# Nanobody substitutions at a barstar-like surface

The target is a barstar (barnase inhibitor) domain-containing protein from Corynebacterium, possibly a single domain of it. The site spans a strand, a helix and nearby loops.

Target sequence: MPTSISVSRIRSLDEFYASVMAQLEPSRSAPRNLDGLADVLREFHVTRINCSSWQLSVADSERVMHVLVDERIALVITP

Starting nanobody binder: QVQLVESGGGLVQPGGSLRLSCAASGFTLSFLFTYWVRQPPGKGLEWVSGINHAGNVLIYADSVEGRFTIIRDNDKKMVYLQMTSLKTEDTAVYYCAKGYYDGGKIQLLYEGQGTQVTVSS

This is the structural model for those sequences.
């Protein structure tokens, strides 16, 4: 079953990792890097992330977007 | 040099649908987003929607989320804006643009000449 999660006000990579894990399994420690993020997104079969207020820099956004492309995950932003 | 050409504008009744097209030519950088922005009569530009090069990152203004869908076809080098449930407030000149999405802020680098959308009874 594909999984869609919603996060908000993402201002750093660490905040994104924490917000994602909180939506999937809040009792687990958040990923500490992009490889860990990819592993968690794959484990929980995430296919879509909805985000209100995506405030990462271009550089950090590009890094996350590479992971999302590789994992075939859509990111839908409402600023 | 980058050129953007919009098409698909017209007159439509409230509640109607319309699909705008944006044809891009020239070189584009893979980190640039394609945006739809609009200028209502007598007002400044307002941001509508955006999509990244890969097509997996989608951005919508609150006022259009759920009614408009941005679509990318990289084979045809086209970006579309599928508009449904149109309101008179959607009346504007719609521009296709390319630029950055940086820290929640949109920075436009290239803009087209626009296509008129009029929603009226």
């Amino acid at each position: 079953m594909p999984t869609s999660i919603s996060v908000s006000r993402i201002r750093s990579l660490d905040e994104f990792y924490a917000s994602v894990m909180a939506q999937l399994e809040p009792s687990r420690s958040a990923p500490r890097n992009l490889d860990g993020l990819a592993d968690v997104l794959r484990e929980f079969h995430v296919t879509r992330i909805n985000c209100s207020s995506w405030q990462l820099s271009v550089a950090d956004s590009e890094r996350v977007m590479h992971v999302l492309v590789d994992e075939r995950i859509a990111l839908v932003i409402t600023p | 040099q980058v050129q953007l050409v919009e098409s698909g504008g017209g007159l439509v009744q409230p509640g109607g649908s319309l699909r705008l097209s944006c044809a891009a030519s020239g070189f584009t950088l893979s980190f640039l987003f394609t945006y739809w922005v609009r200028q209502p009569p007598g007002k400044g530009l307002e941001w509508v929607s955006g999509i990244n090069h890969a097509g997996n990152v989608l951005i919508y203004a609150d006022s259009v989320e759920g009614r408009f869908t941005i679509i990318r076809d990289n084979d045809k080098k086209m970006v579309y804006l599928q508009m449904t449930s149109l309101k008179t407030e959607d009346t504007a000149v719609y521009y296709c643009a390319k630029g950055y999405y940086d820290g929640g802020k949109i920075q436009l680098l290239y803009e087209g000449q626009g296509t008129q959308v009029t929603v009226s009874s």

Numbering is sequential along each chain, not an antibody scheme. All structures and binding effects here are computed rather than measured.

Initially, binder Asn56, Leu58 and Tyr60 pair backbone to backbone with the target strand at Leu75 and Ile77. Binder Phe33 and Val57 meet Met65 on the target helix, while the binder's CDR3 loop lies along target Trp54 to Val58. Each variant is compared with the template, the best design so far.

## The helix and its flanks

Q: In what direction, if any, would binder Asp102Ile move binding?

A: Downward, by prediction. Asp102 rests against target Val58 and hydrogen-bonds to its backbone. Isoleucine's side chain cannot make that bond, a plausible cause, though the variant has no reliable pose to inspect.

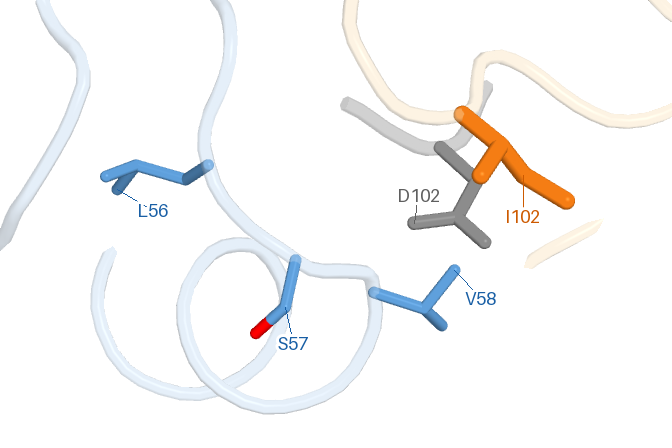
Asp102Ile is shown with the old side chain gray, the new one orange, and target Leu56, Ser57 and Val58 blue. The close-ups each come from a single predicted structure, whose polar contacts are dashed; the text follows the consensus of the predictions, so the two can differ.

Q: Is binder Val57Leu expected to increase affinity?

A: No; a decrease is expected. Val57 nestles against target Met65 and Leu75, while the leucine variant cannot be placed with confidence. The longer side chain may fit poorly between helix and strand.

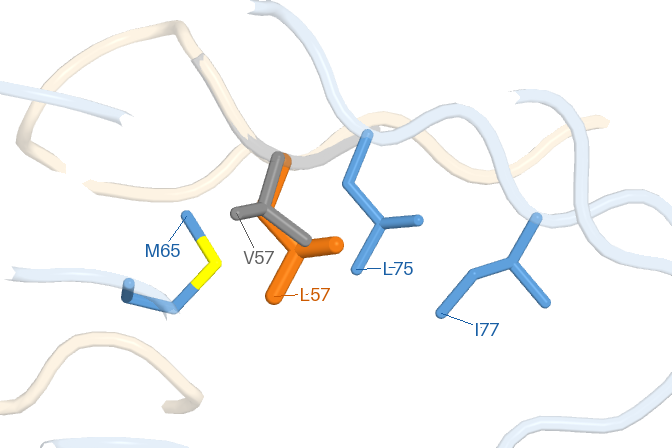
Val57Leu is shown with target Met65, Leu75 and Ile77.

Q: Is Asn56Phe worth making in the binder?

A: Probably not; binding is predicted to fall. Besides pairing with target Leu75, Asn56 hydrogen-bonds to the backbone of target Ile73. Phenylalanine adds bulk and removes the polar amide, perhaps explaining why no dependable pose emerges.

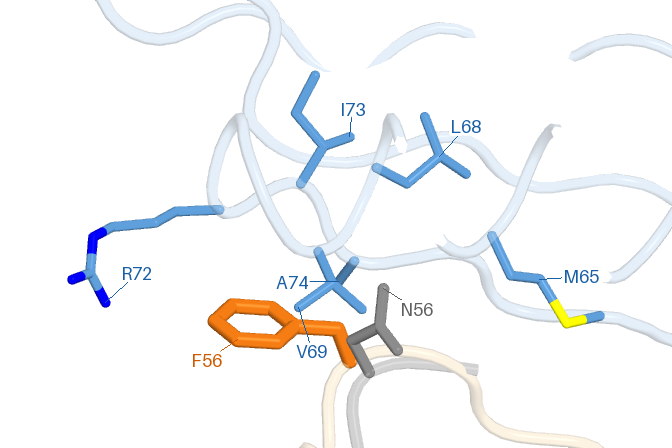
Asn56Phe is shown with target Met65, Leu68, Val69 and Arg72 to Ala74.

Q: What does Gly103Asn do to the binder's affinity?

A: It raises predicted affinity. The backbone hydrogen bond with target Leu56 survives, and asparagine adds a bond to the backbone of target Ser57. A short amide seems well suited to this loop's available backbone groups. Gly103Asn joins the template.

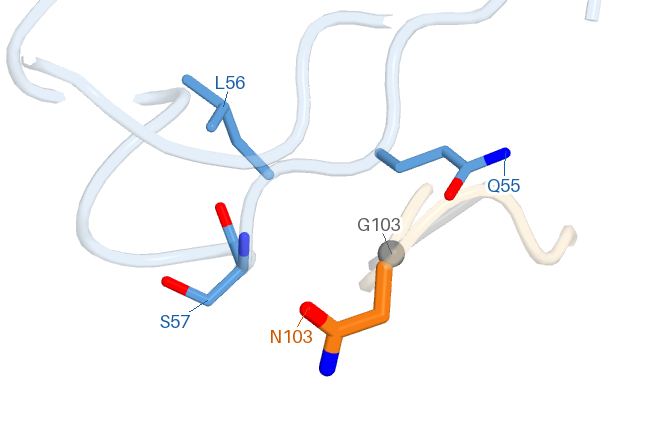
Gly103Asn is shown with target Gln55, Leu56 and Ser57.

Q: A quick check on binder Asp102Tyr: gain, loss, or wash?

A: A predicted loss. Tyrosine still lies against target Val58 but gives up the hydrogen bond, and binder Phe33 loses contact with target Met65. Packing alone apparently does not replace what aspartate supplies.

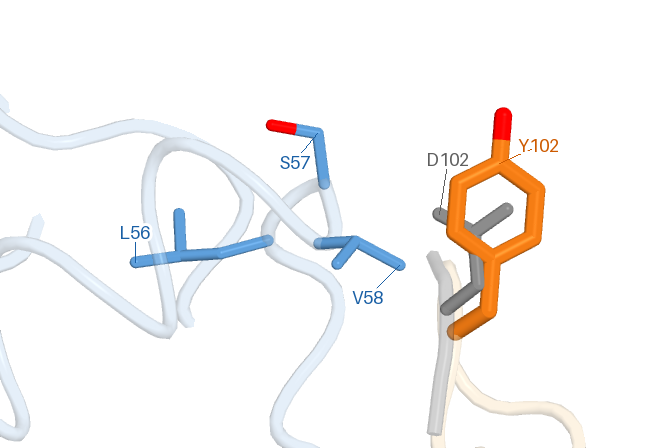
Asp102Tyr is shown with target Leu56, Ser57 and Val58.

## The strand edge and neighboring loops

Q: Which way, if any, would binder Leu58Phe/Asp102Arg move binding?

A: Downward, as modelled. Phe58 preserves the strand pairing and touches target Ala74 as well as Val76. Arg102 meets target Val58 without the hydrogen bond, and binder Tyr101 and Asn103 lose their bonds to target Trp54 and Ser57, respectively. A loosened loop could explain the result, but neither substitution is isolated here.

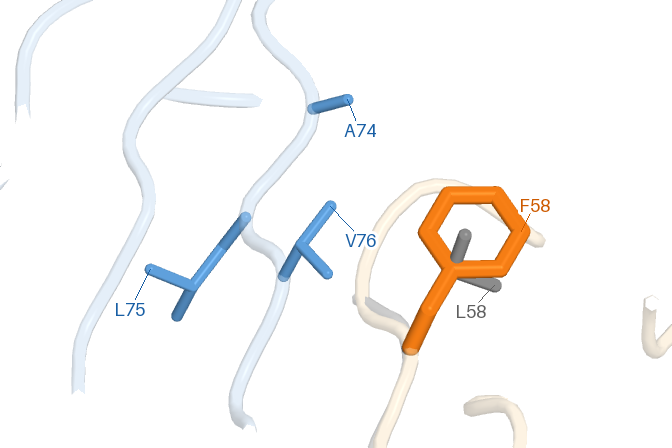
Leu58Phe is shown with target Ala74, Leu75 and Val76.

Q: Is binder Leu58Phe/Tyr101Leu expected to increase affinity?

A: Yes, an increase is expected. Phe58 retains the strand pairing and contact with target Val76. Tyr101 hydrogen-bonds to target Trp54 and packs against Trp54, Ile77 and Pro79, whereas Leu101 only grazes target Trp54, Val58 and Ile77. Binder Asn56 gains contact with target Val69, while binder Glu65 leaves target Thr78. These contacts do not clearly explain the gain, and neither substitution earns sole credit. Both enter the template.

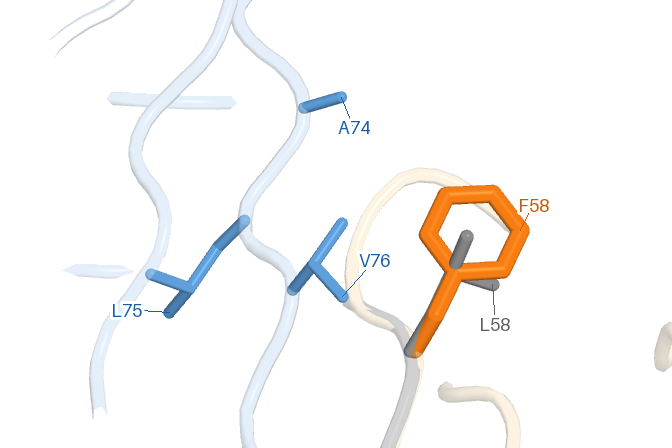
Leu58Phe is shown beside target Ala74, Leu75 and Val76.

Q: Is Asn56Tyr/Ile59Tyr worth making in the binder?

A: Probably not; binding is predicted to fall sharply. In the template, Asn56 engages target Val69, Ile73 and Leu75, and Ile59 sits against target Ile77 and Pro79. The variant has no trustworthy pose. Either ring might crowd the paired strands.

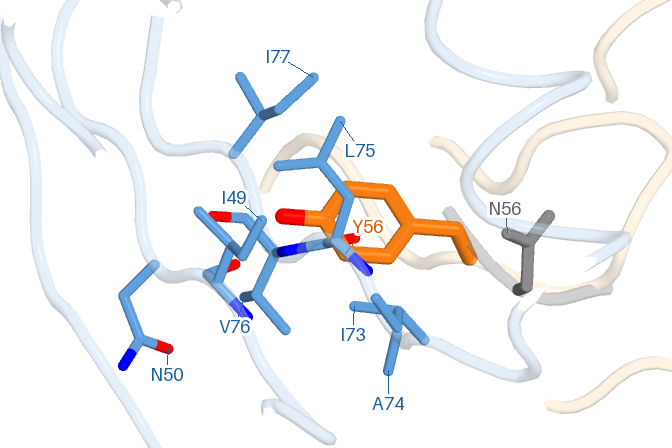
Asn56Tyr is laid onto the earlier design's pose, with target Ile49, Asn50 and Ile73 to Ile77.

Q: What does Asn56Asp do to the binder's affinity?

A: It greatly lowers predicted affinity, and the binder's placement becomes uncertain. Aspartate is close to asparagine in size, but its side chain is charged and cannot donate a hydrogen bond. Together with Asn56Phe, this suggests a need for a compact, neutral donor facing the backbone of target Ile73.

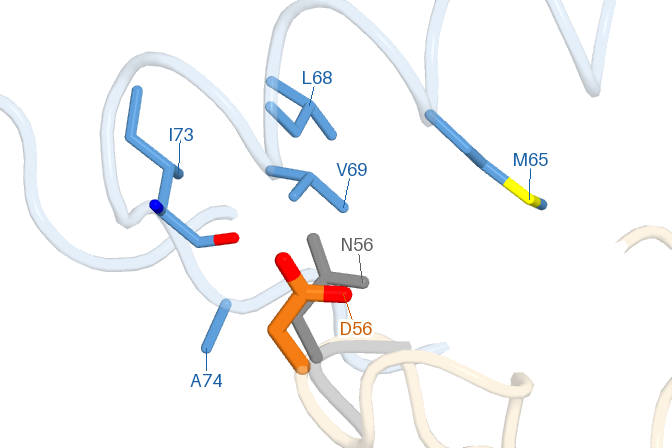
Asn56Asp is laid onto the earlier design's pose, with target Met65, Leu68, Val69, Ile73 and Ala74.

## The CDR3 contact region and its surroundings

Q: A quick check on binder Tyr100Leu: gain, loss, or wash?

A: A predicted gain. Tyr100 leans on target Val58, whereas leucine makes no consistent target contact, so the contacts leave the improvement unexplained. Tyr100Leu is carried into the template.

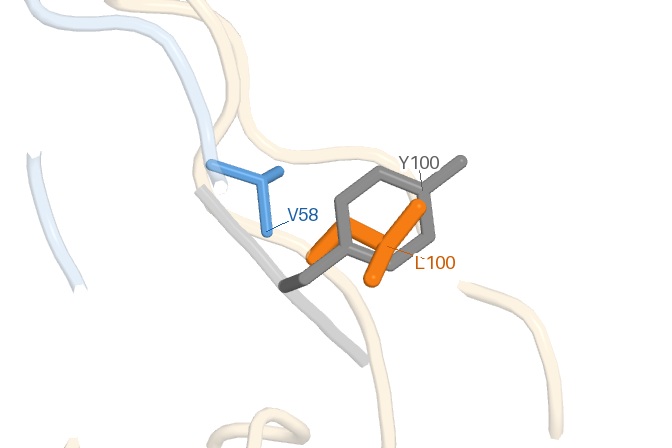
Tyr100Leu is shown with target Val58.

Q: In what direction, if any, would binder Phe33Pro/Asn103Ser move binding?

A: Steeply downward, by prediction. Proline gives up phenylalanine's contact with target Met65. Serine keeps the backbone bond with target Leu56 but neither bonds to nor packs against target Ser57. Binder Phe31 and Asn56 also lose touch with target Glu62 and Val69, respectively. Either substitution, or both, could be responsible.

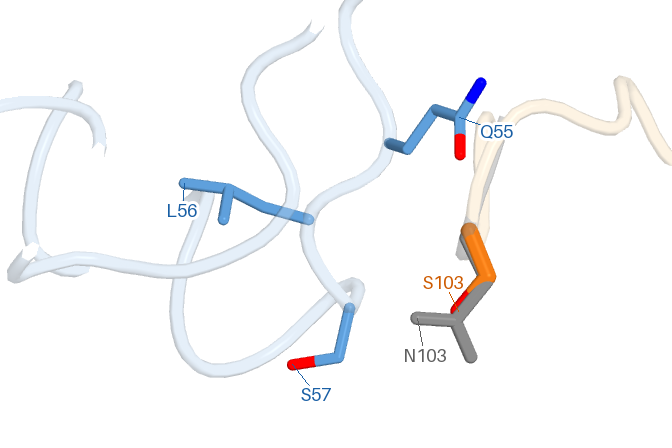
Asn103Ser is shown with target Gln55, Leu56 and Ser57.

Q: Is binder Leu101Gly expected to increase affinity?

A: No; a large decrease is expected. Leu101 only brushes target Trp54, Leu56, Val58 and Ile77, yet the glycine variant finds no reliable pose. Glycine may leave this nonpolar patch uncovered or make the loop too flexible. Light contact does not mean a residue is dispensable.

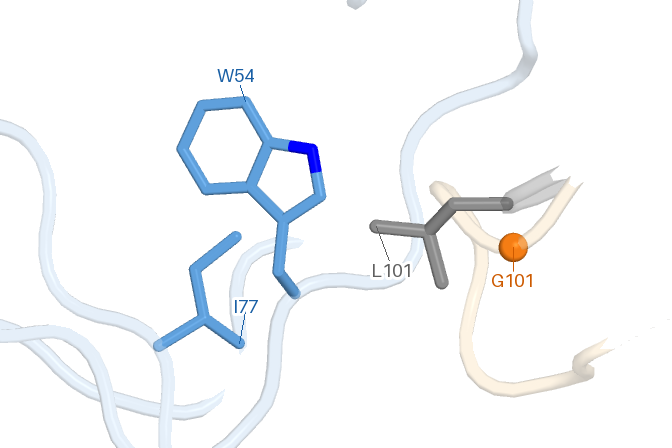
Leu101Gly is shown with target Trp54 and Ile77.

Q: Is Ile59Pro/Leu101Lys worth making in the binder?

A: Probably not; a large drop in binding is predicted, with no dependable pose. Proline replaces a side chain resting on target Ile77 and Pro79 and may distort the binder's strand. Lysine would bring charge to the nonpolar patch around target Trp54. Their effects cannot be separated.

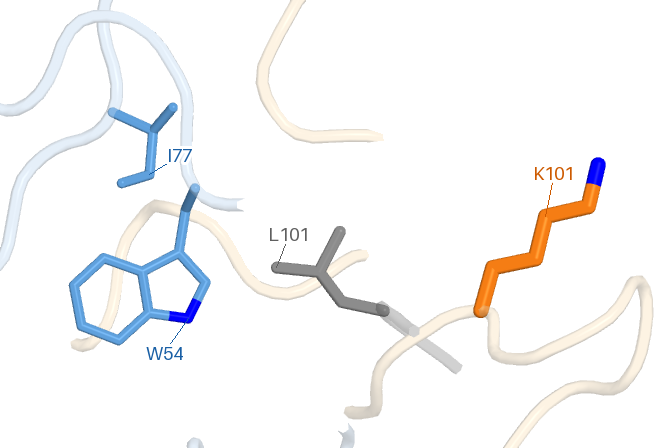
Leu101Lys is shown with target Trp54 and Ile77.

Q: What does Asn52Ser/Asp102Arg do to the binder's affinity?

A: It lowers computed affinity sharply. Asn52 just reaches target Met65, while the shorter serine has no lasting target contact. Arg102 stays against target Val58 but lacks aspartate's hydrogen bond. This variant alone cannot apportion the loss.

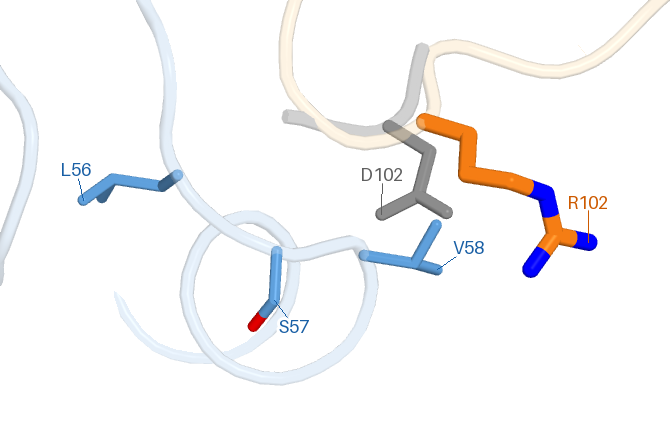
Asp102Arg is shown with target Leu56, Ser57 and Val58.

Q: A quick check on binder Asp102Arg alone: gain, loss, or wash?

A: A predicted loss. The bond to target Val58 again disappears, and binder Phe31 parts from target Glu62. Like isoleucine and tyrosine, arginine lacks the short hydrogen-bond acceptor that seems to suit this spot. The drop is smaller than with Asn52Ser included, suggesting that binder Asn52 matters despite its faint contact.

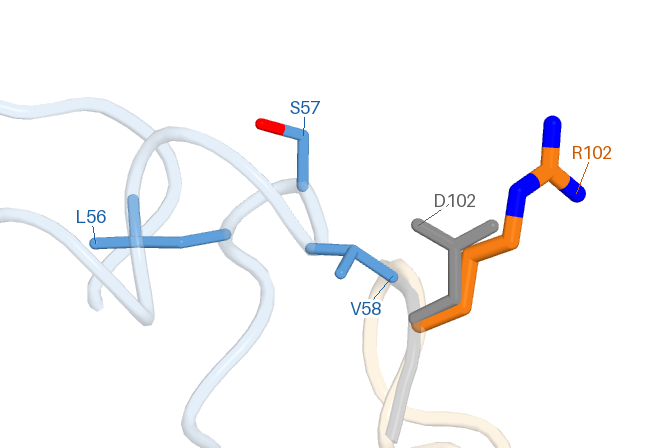
Asp102Arg is shown beside target Leu56, Ser57 and Val58.

## The helix rim

Q: Which way, if any, would binder Phe31Gly move binding?

A: Neither way; predicted binding stays about level. Phe31 lies against target Glu62, which glycine hardly reaches. A nonpolar ring beside a charged side chain may contribute little. The template keeps Phe31.

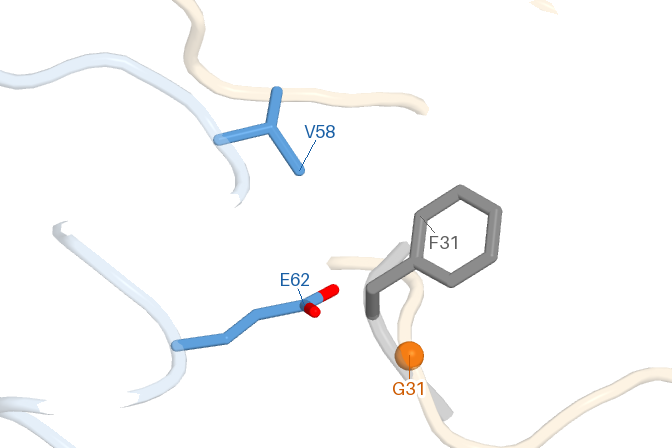
Phe31Gly is shown with target Val58 and Glu62.

## The whole interface

The best design carries Leu58Phe/Tyr100Leu/Tyr101Leu/Gly103Asn. It is predicted to bind far better than the starting nanobody, with moderate confidence in the modelled interface.

Final sequence: QVQLVESGGGLVQPGGSLRLSCAASGFTLSFLFTYWVRQPPGKGLEWVSGINHAGNVFIYADSVEGRFTIIRDNDKKMVYLQMTSLKTEDTAVYYCAKGLLDNGKIQLLYEGQGTQVTVSS

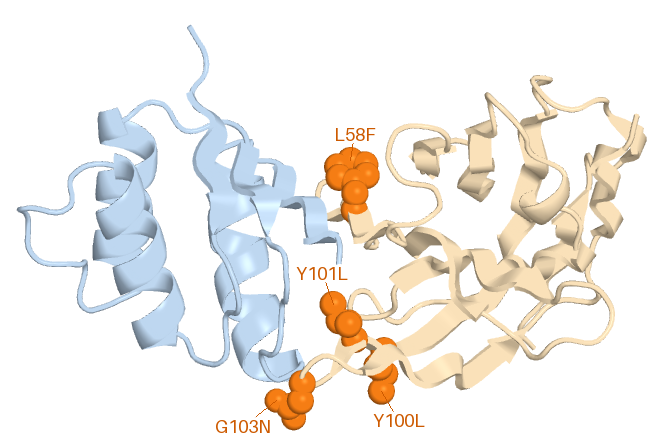
The final complex is shown with the target pale blue, the binder pale orange and side chains that differ from the start as orange spheres.

The predictions favor a binder whose positions 56, 58 and 60 pair with the backbone of target Leu75 and Ile77, with phenylalanine accommodated at 58. Nonpolar side chains flank this pairing: binder Phe33 and the compact Val57 at target Met65, and binder Trp47 and Ile59 at target Pro79.

They also favor short polar side chains that reach target backbone: binder Asn56 to Ile73, Asp102 to Val58 and Asn103 to Ser57. Leucine suits binder positions 100 and 101 despite little direct contact.

In the binder, the predictions argue against rings or negative charge at 56, leucine at 57, glycine at 101, and nonpolar, bulky or positive replacements for Asp102. Proline at 33 or 59, tyrosine at 59, lysine at 101 and serine at 52 or 103 also look risky, although each appears only alongside another substitution.